# Mutations in a nanobody directed at a Bartonella DUF2853 protein

The target is a DUF2853 family protein from Bartonella.

Target sequence: MTNDLADIKLYDPNPDEAAIERLRHRLALVMKKQDASLVATSDPQELERVEKWVQDILGADEQSAKRSVLKVANMMSGDRRKSRMTFYYLIARQLNALHKI

Starting nanobody, numbered sequentially along the chain: EVQLVESGGGLVQPGRSLTLSCAASGSFNAYLVQGWYRQAPGKQRELVAAIGLLGTTYADSVKGRFTISRDNAKNSIYLQMNSLRPEDTALYYCARLIRSGGREDYWGQGTQVTVSS

All structures and outcomes here are model-based predictions, and none has been tested experimentally.

## 1. Position 33 in CDR1

Mutating the binder from V to A at position 33 is predicted to hurt binding. Binder V33 lies against target L10, Y11, D12 and P13, and its backbone hydrogen-bonds to that of L10. With alanine, the binder cannot be placed reliably. Alanine retains the same backbone groups, so the likely loss is valine's nonpolar bulk. The starting design remains the current lead.

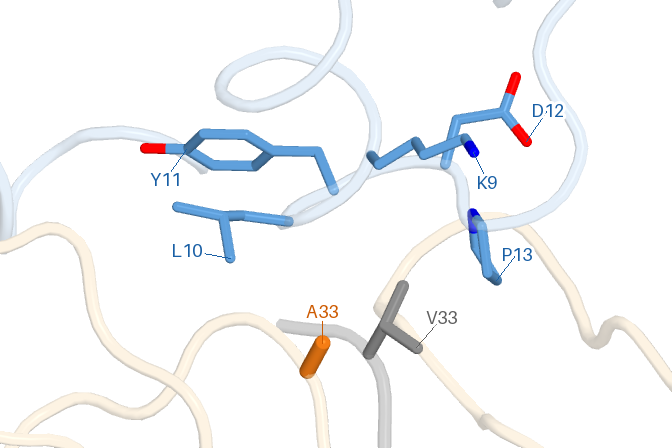
V to A at position 33 beside target residues K9 to P13, with the old side chain gray, the new one orange and the target's residues blue. Dashes in these pictures mark polar contacts in a single prediction; the discussion ignores those that don't recur across predictions.

## 2. Position 99 in CDR3

Following R to Y at position 99, the binder is expected to bind about as strongly as before. Tyrosine keeps arginine's contact with target L10 but gives up its salt bridge to target D79, which suggests that this charge pair is dispensable here. The mutation is not retained.

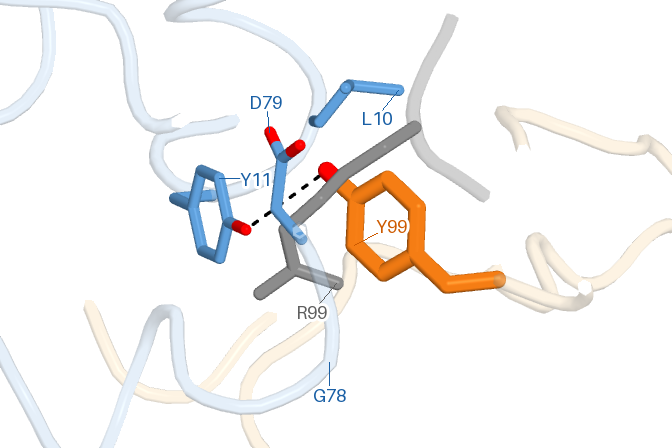
R to Y at position 99 near target L10, Y11 and D79, with the old binder superimposed on the new pose.

## 3. Position 103 in CDR3

Against the target, R to P at position 103 makes for an essentially unchanged binder in the prediction. Arginine rests against target L10, whereas proline makes no lasting contact, so that interaction appears to contribute little. The current lead keeps arginine.

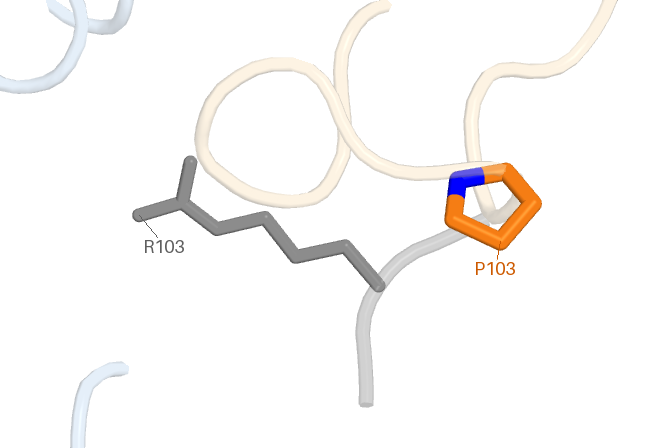
R to P at position 103, with the old binder superimposed on the new pose and no target residue near enough to show.

## 4. Position 57 in CDR2

For T to Y at position 57, predicted binding holds steady. Both residues sit against target P13. Aromatic rings often stack well on proline, but this one reaches no additional partner, and the mutation is set aside.

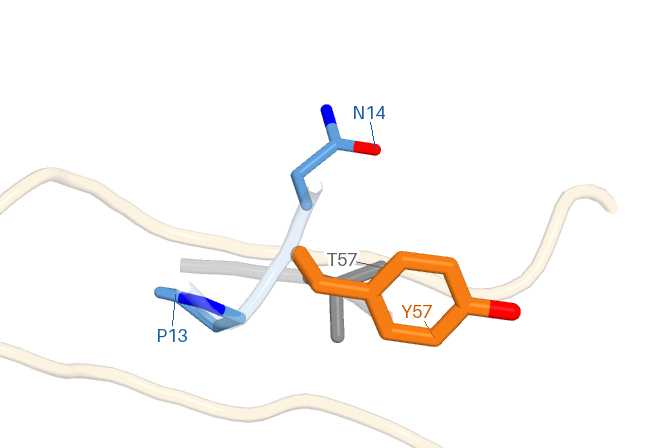
T to Y at position 57 beside target P13 and N14.

## 5. Positions 33, 51 and 99

Here V to L at position 33, I to W at position 51 and R to V at position 99 together lower predicted binding. In the current lead, binder V33 lies along target residues 10 to 13, binder I51 grazes target P13, and binder R99 meets target L10 and D79. The variant has no dependable bound structure. Crowding at position 33 or 51 is plausible, but the effects cannot be separated. All three mutations are dropped.

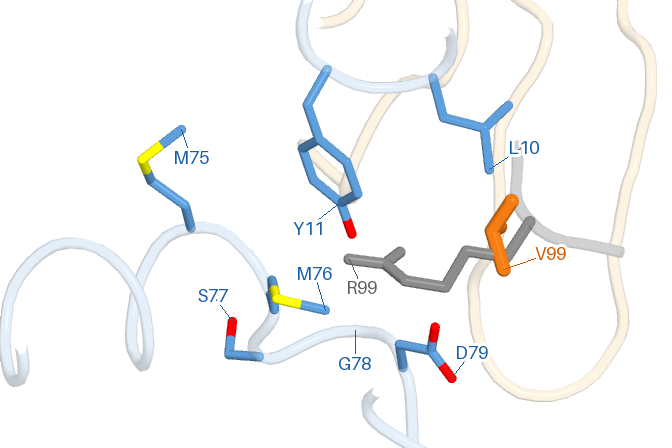
R to V at position 99 near target L10, Y11 and D79, with the variant superimposed on the earlier pose.

## 6. Position 103 in CDR3

With R to E at position 103, the variant is predicted to roughly match the current lead. Like proline, glutamate loses the contact with target L10. Even a charge reversal is tolerated, suggesting that this side chain is peripheral at this stage. The lead is unchanged.

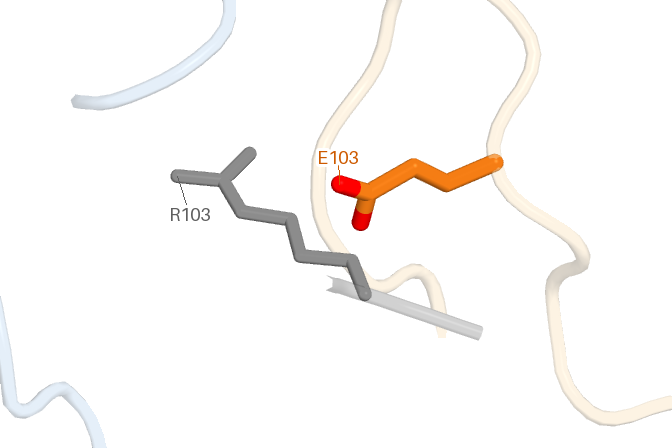
R to E at position 103, with the old binder overlaid on the new pose and no target residue within range.

## 7. Positions 31, 50 and 57

Combining Y to V at position 31, A to W at position 50 and T to L at position 57 appears to hurt modelled binding. In the lead, binder Y31 hydrogen-bonds to target N74 and leans on M75, while target P13 meets binder T57 and, marginally, A50. The variant's placement is uncertain. Either removing the tyrosine or fitting tryptophan into an alanine's space could be responsible, although no mutation is isolated. None is kept.

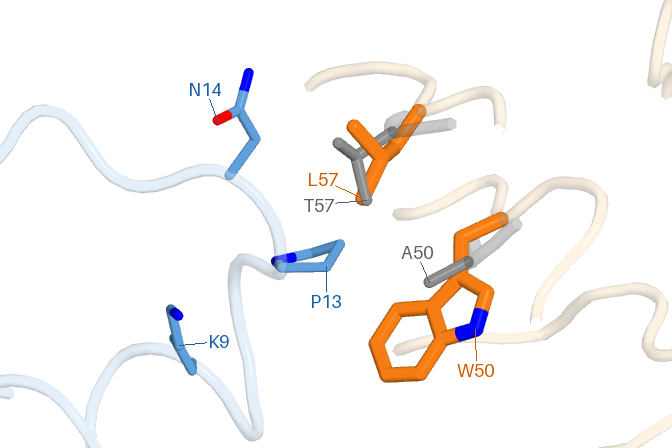
T to L at position 57 and A to W at position 50 near target K9, P13 and N14.

## 8. Position 57 in CDR2

Following T to N at position 57, the binder is predicted to bind more strongly. Threonine simply rests on target P13. Asparagine keeps that contact, hydrogen-bonds to the P13 backbone and reaches target N14, although binder R99 slips away from target L10. The amide probably offers a hydrogen-bonding geometry that the hydroxyls of threonine and tyrosine do not. This variant becomes the current lead.

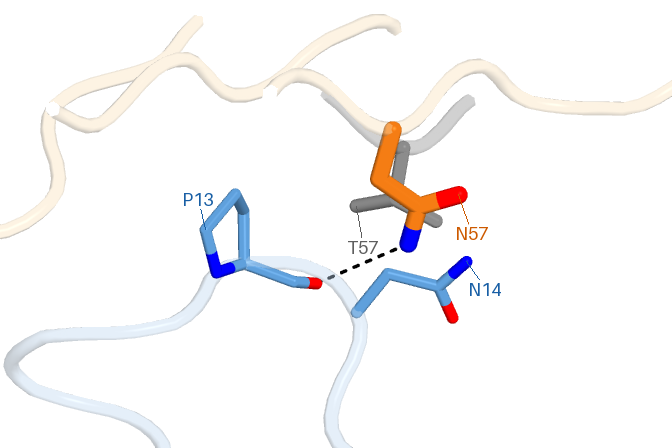
T to N at position 57 beside target P13 and N14.

## 9. Position 98 in CDR3

Against the target, I to L at position 98 yields a binder of similar predicted strength. Both isomers only skim target L10. Binder R99 regains its own contact with that leucine, to no evident benefit, and the mutation is not carried forward.

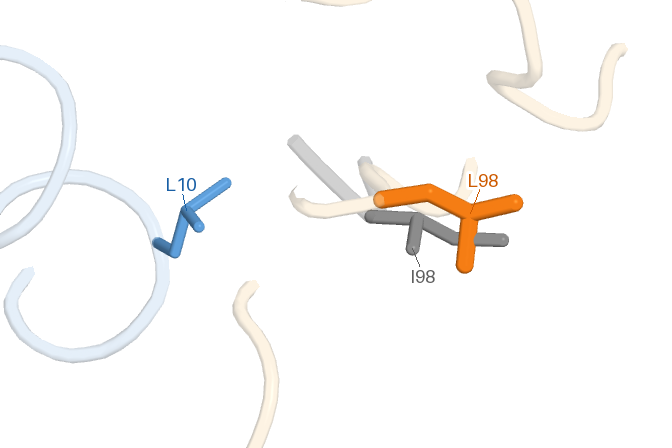
I to L at position 98 beside target L10.

## 10. Positions 31, 53 and 99

For Y to R at position 31, L to Q at position 53 and R to S at position 99, computed binding stays about level. Binder R31 preserves much of tyrosine's role, contacting target M75 and hydrogen-bonding to the backbone of target N74. Binder Q53 largely loses leucine's contact with target M75, and serine gives up the salt bridge to target D79. These changes may be individually small or may offset one another. The lead stays as it is.

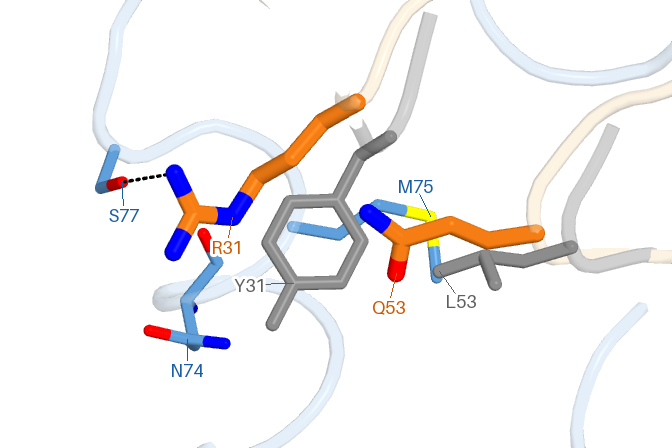
Y to R at position 31 and L to Q at position 53 near target N74, M75 and S77.

## 11. Position 55 in CDR2

Here G to R at position 55 sharply lowers predicted binding. Glycine just brushes target P13, and the arginine variant has no reliable docked arrangement. There may be no room for a long side chain, or the binder loop may need backbone angles that glycine adopts most easily. Glycine is retained.

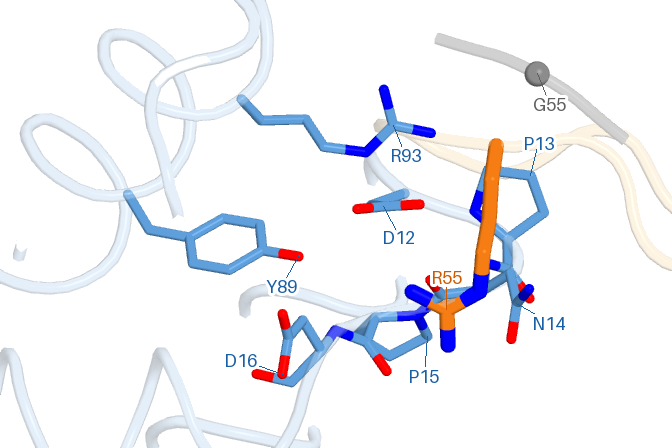
G to R at position 55 near target D12, P13, Y89 and R93, with the variant overlaid on the earlier pose.

## 12. Positions 29, 32 and 99

With N to S at position 29, L to I at position 32 and R to G at position 99, the variant is predicted to fall far behind the current lead. In the lead, binder N29 grazes target M75 and G78, binder L32 lies against target L10 and Y11, and binder R99 pairs with target D79. The new contacts cannot be assigned with confidence. Earlier variants tolerate losing the salt bridge, so isoleucine's branching or glycine's flexibility may matter more, but the cause is unresolved. The set is discarded.

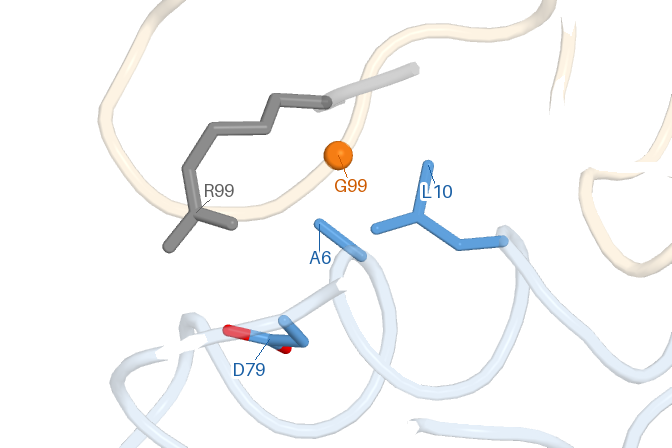
R to G at position 99 near target A6, L10 and D79.

## 13. Positions 31, 53 and 100

Together, Y to V at position 31, L to F at position 53 and S to F at position 100 seem to hurt predicted binding severely. In the lead, binder Y31 and L53 both touch target M75, the tyrosine also bonds to target N74, and binder S100 has no stable partner. No credible complex emerges for the variant, which is dropped. Both variants with valine at position 31 fare poorly, hinting that it is too short, though each carries other mutations.

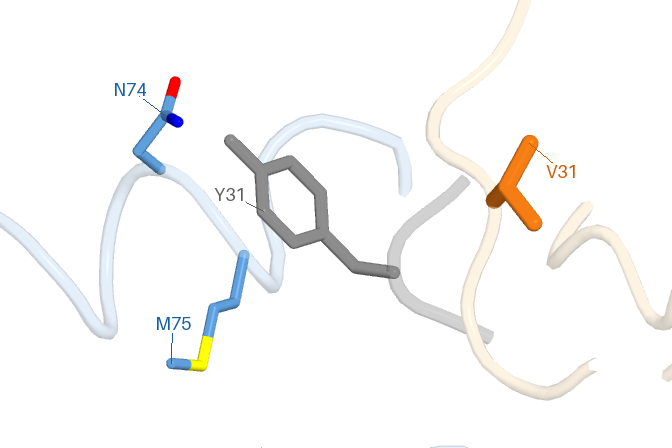
Y to V at position 31 beside target N74 and M75.

## 14. Position 51 in CDR2

Following I to R at position 51, the binder is expected to bind far more weakly. Isoleucine makes only glancing contact with target P13, too little to explain why the variant has no well-defined placement. This residue usually points into a nanobody's core, where a charge could disturb the support for CDR2. The lead keeps isoleucine.

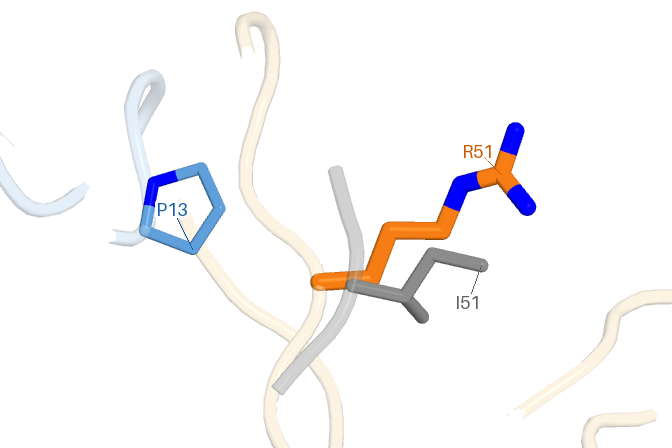
I to R at position 51 near target P13, with the variant superimposed on the earlier pose.

## 15. Position 100 in CDR3

Against the target, S to K at position 100 makes for a comparable binder in the model. Neither side chain engages the target consistently, so the added charge apparently finds no partner. The mutation is not adopted.

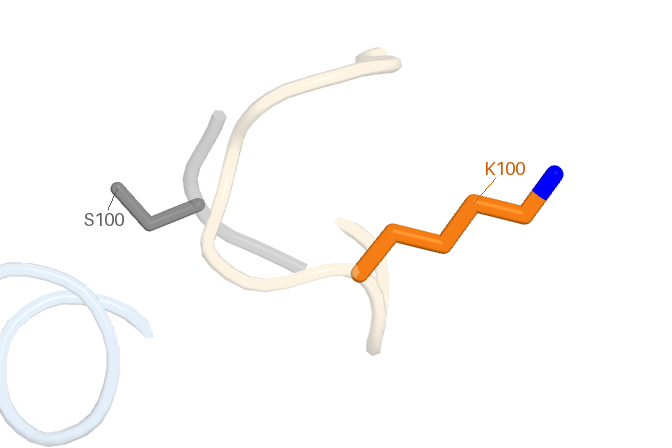
S to K at position 100, with the old binder overlaid on the new pose and no target residue close enough to appear.

## 16. Position 32 in CDR1

For L to Y at position 32, predicted binding improves. Tyrosine maintains leucine's contacts with target L10 and Y11 and adds a hydrogen bond to target D79. Nearby, binder Y31 now meets target Y11, and binder R99 returns to target L10. A ring tipped with a hydroxyl seems well suited to this nonpolar patch bordered by a carboxylate. The variant, which also carries N57, becomes the current lead.

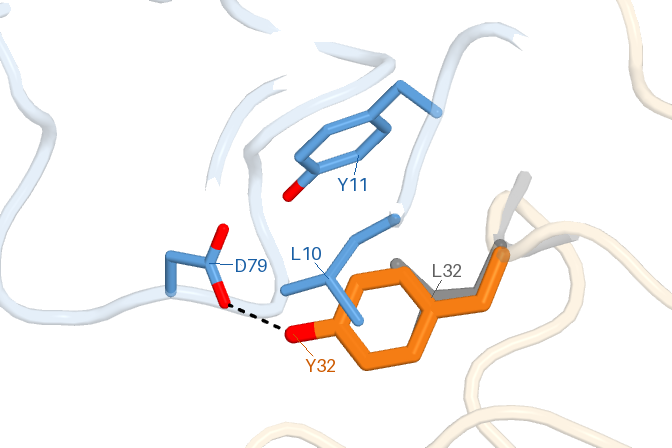
L to Y at position 32 beside target L10, Y11 and D79.

## 17. Positions 54, 97 and 98

Here L to F at position 54, L to A at position 97 and I to V at position 98 jointly raise predicted binding. Binder L54 contacts target M75, R93 and Q94, with a backbone hydrogen bond to R93. Phenylalanine trades the R93 interactions for target V72 and L90. Binder A97 largely withdraws from target L10, and position 98 stays marginal.

Elsewhere, binder L53 gains packing and a backbone-to-backbone hydrogen bond with target Y11, binder Y32 settles against target D79, and binder Y31 loses its bond to target N74. Fuller coverage of a hydrophobic patch by the ring is a plausible cause, but no variant isolates it. All three mutations enter the current lead.

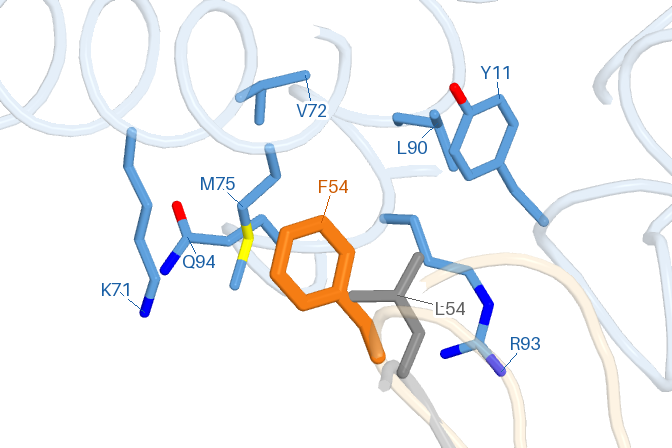
L to F at position 54 among target V72, M75, L90, R93 and Q94.

## 18. Position 34 in CDR1

With Q to M at position 34, the variant is predicted to bind less well than the current lead. Neither residue has a persistent target contact, so the effect is presumably indirect. Binder L53 loses its backbone bond to target Y11 and its packing against Y11 and L90. Binder Y31 and F54 gain hydrogen bonds to target N74 and R93 respectively, and binder A97 reaches target L10, apparently without compensating. Glutamine stays.

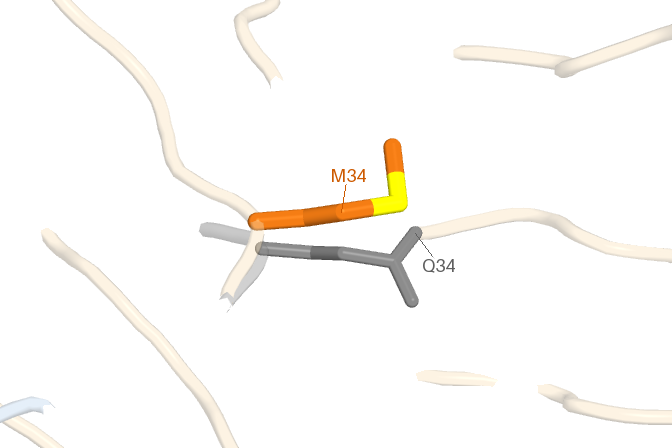
Q to M at position 34, with no target residue near enough to show.

## 19. Positions 32, 53 and 103

Combining Y to R at position 32, L to Q at position 53 and R to L at position 103 appears to hurt computed binding. Binder R32 stays against target L10 and Y11, hydrogen-bonds to Y11 and replaces tyrosine's hydrogen bond to D79 with a salt bridge. However, binder Q53 keeps only target M75, losing Y11 and L90, and binder L103 lacks arginine's contacts with target K9 and L10, including a bond to the K9 backbone. Binder F54 and N57 also part from target V72 and N14 respectively.

Earlier variants tolerate changes at positions 53 and 103, but both residues are now more engaged and may be costlier to replace. The individual effects remain unknown, and the lead is unchanged.

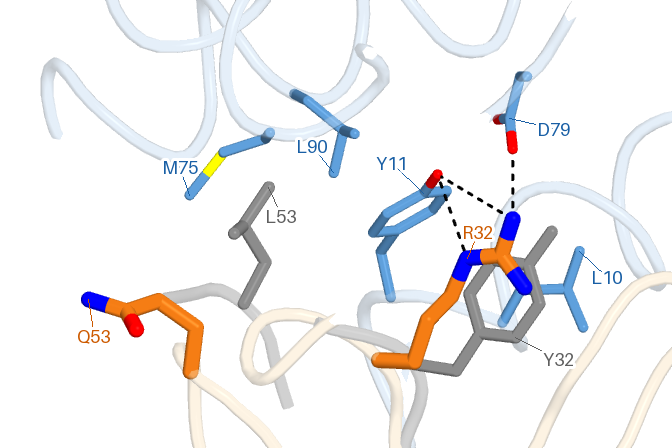
Y to R at position 32 and L to Q at position 53 near target L10, Y11, M75, D79 and L90.

## The resulting design

The best design is variant 17. It carries L to Y at position 32, L to F at position 54, T to N at position 57, L to A at position 97 and I to V at position 98. Its predicted binding is far better than that of the starting nanobody, and its interface is modelled with moderate confidence.

Final sequence: EVQLVESGGGLVQPGRSLTLSCAASGSFNAYYVQGWYRQAPGKQRELVAAIGLFGTNYADSVKGRFTISRDNAKNSIYLQMNSLRPEDTALYYCARAVRSGGREDYWGQGTQVTVSS

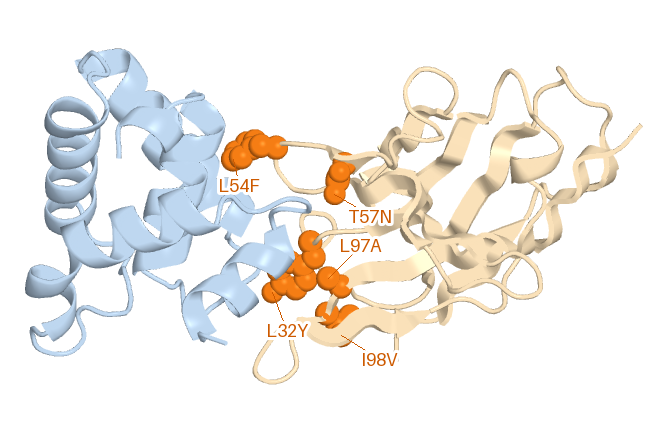
The whole final complex, with the target pale blue, the binder pale orange and the side chains that differ from the start as orange spheres.

## What the predictions favor

The predictions favor a binder whose CDR1 and CDR2 follow target residues L10 to N14 and cover the neighboring nonpolar surface. Binder V33 and L53 combine aliphatic packing with hydrogen bonds to the backbones of target L10 and Y11 respectively. Phenylalanine at position 54 reaches target V72, M75 and L90, although its benefit is seen only alongside smaller residues at positions 97 and 98. Position 31 appears to need a side chain long enough to lie against target M75, such as tyrosine or arginine.

Well-placed polar groups are favored around this patch. Tyrosine at position 32 covers target L10 and Y11 while bonding to D79. Asparagine at position 57 meets target P13 and N14, though the hydrogen bond it first makes is not evident in the final complex. Binder R99 ends up paired with target D7 and D79, and binder R103 bonds to the backbone of target K9, but both positions, like position 100, tolerate substitution in earlier leads.

The predictions argue against shrinking binder V33 to alanine, placing arginine at position 51 or 55, and replacing binder Q34 with methionine. Valine at position 31 and tryptophan at position 50 or 51 are also suspect, but only on the evidence of combined mutations. Little or no contact with this target does not mean that a position is free to change.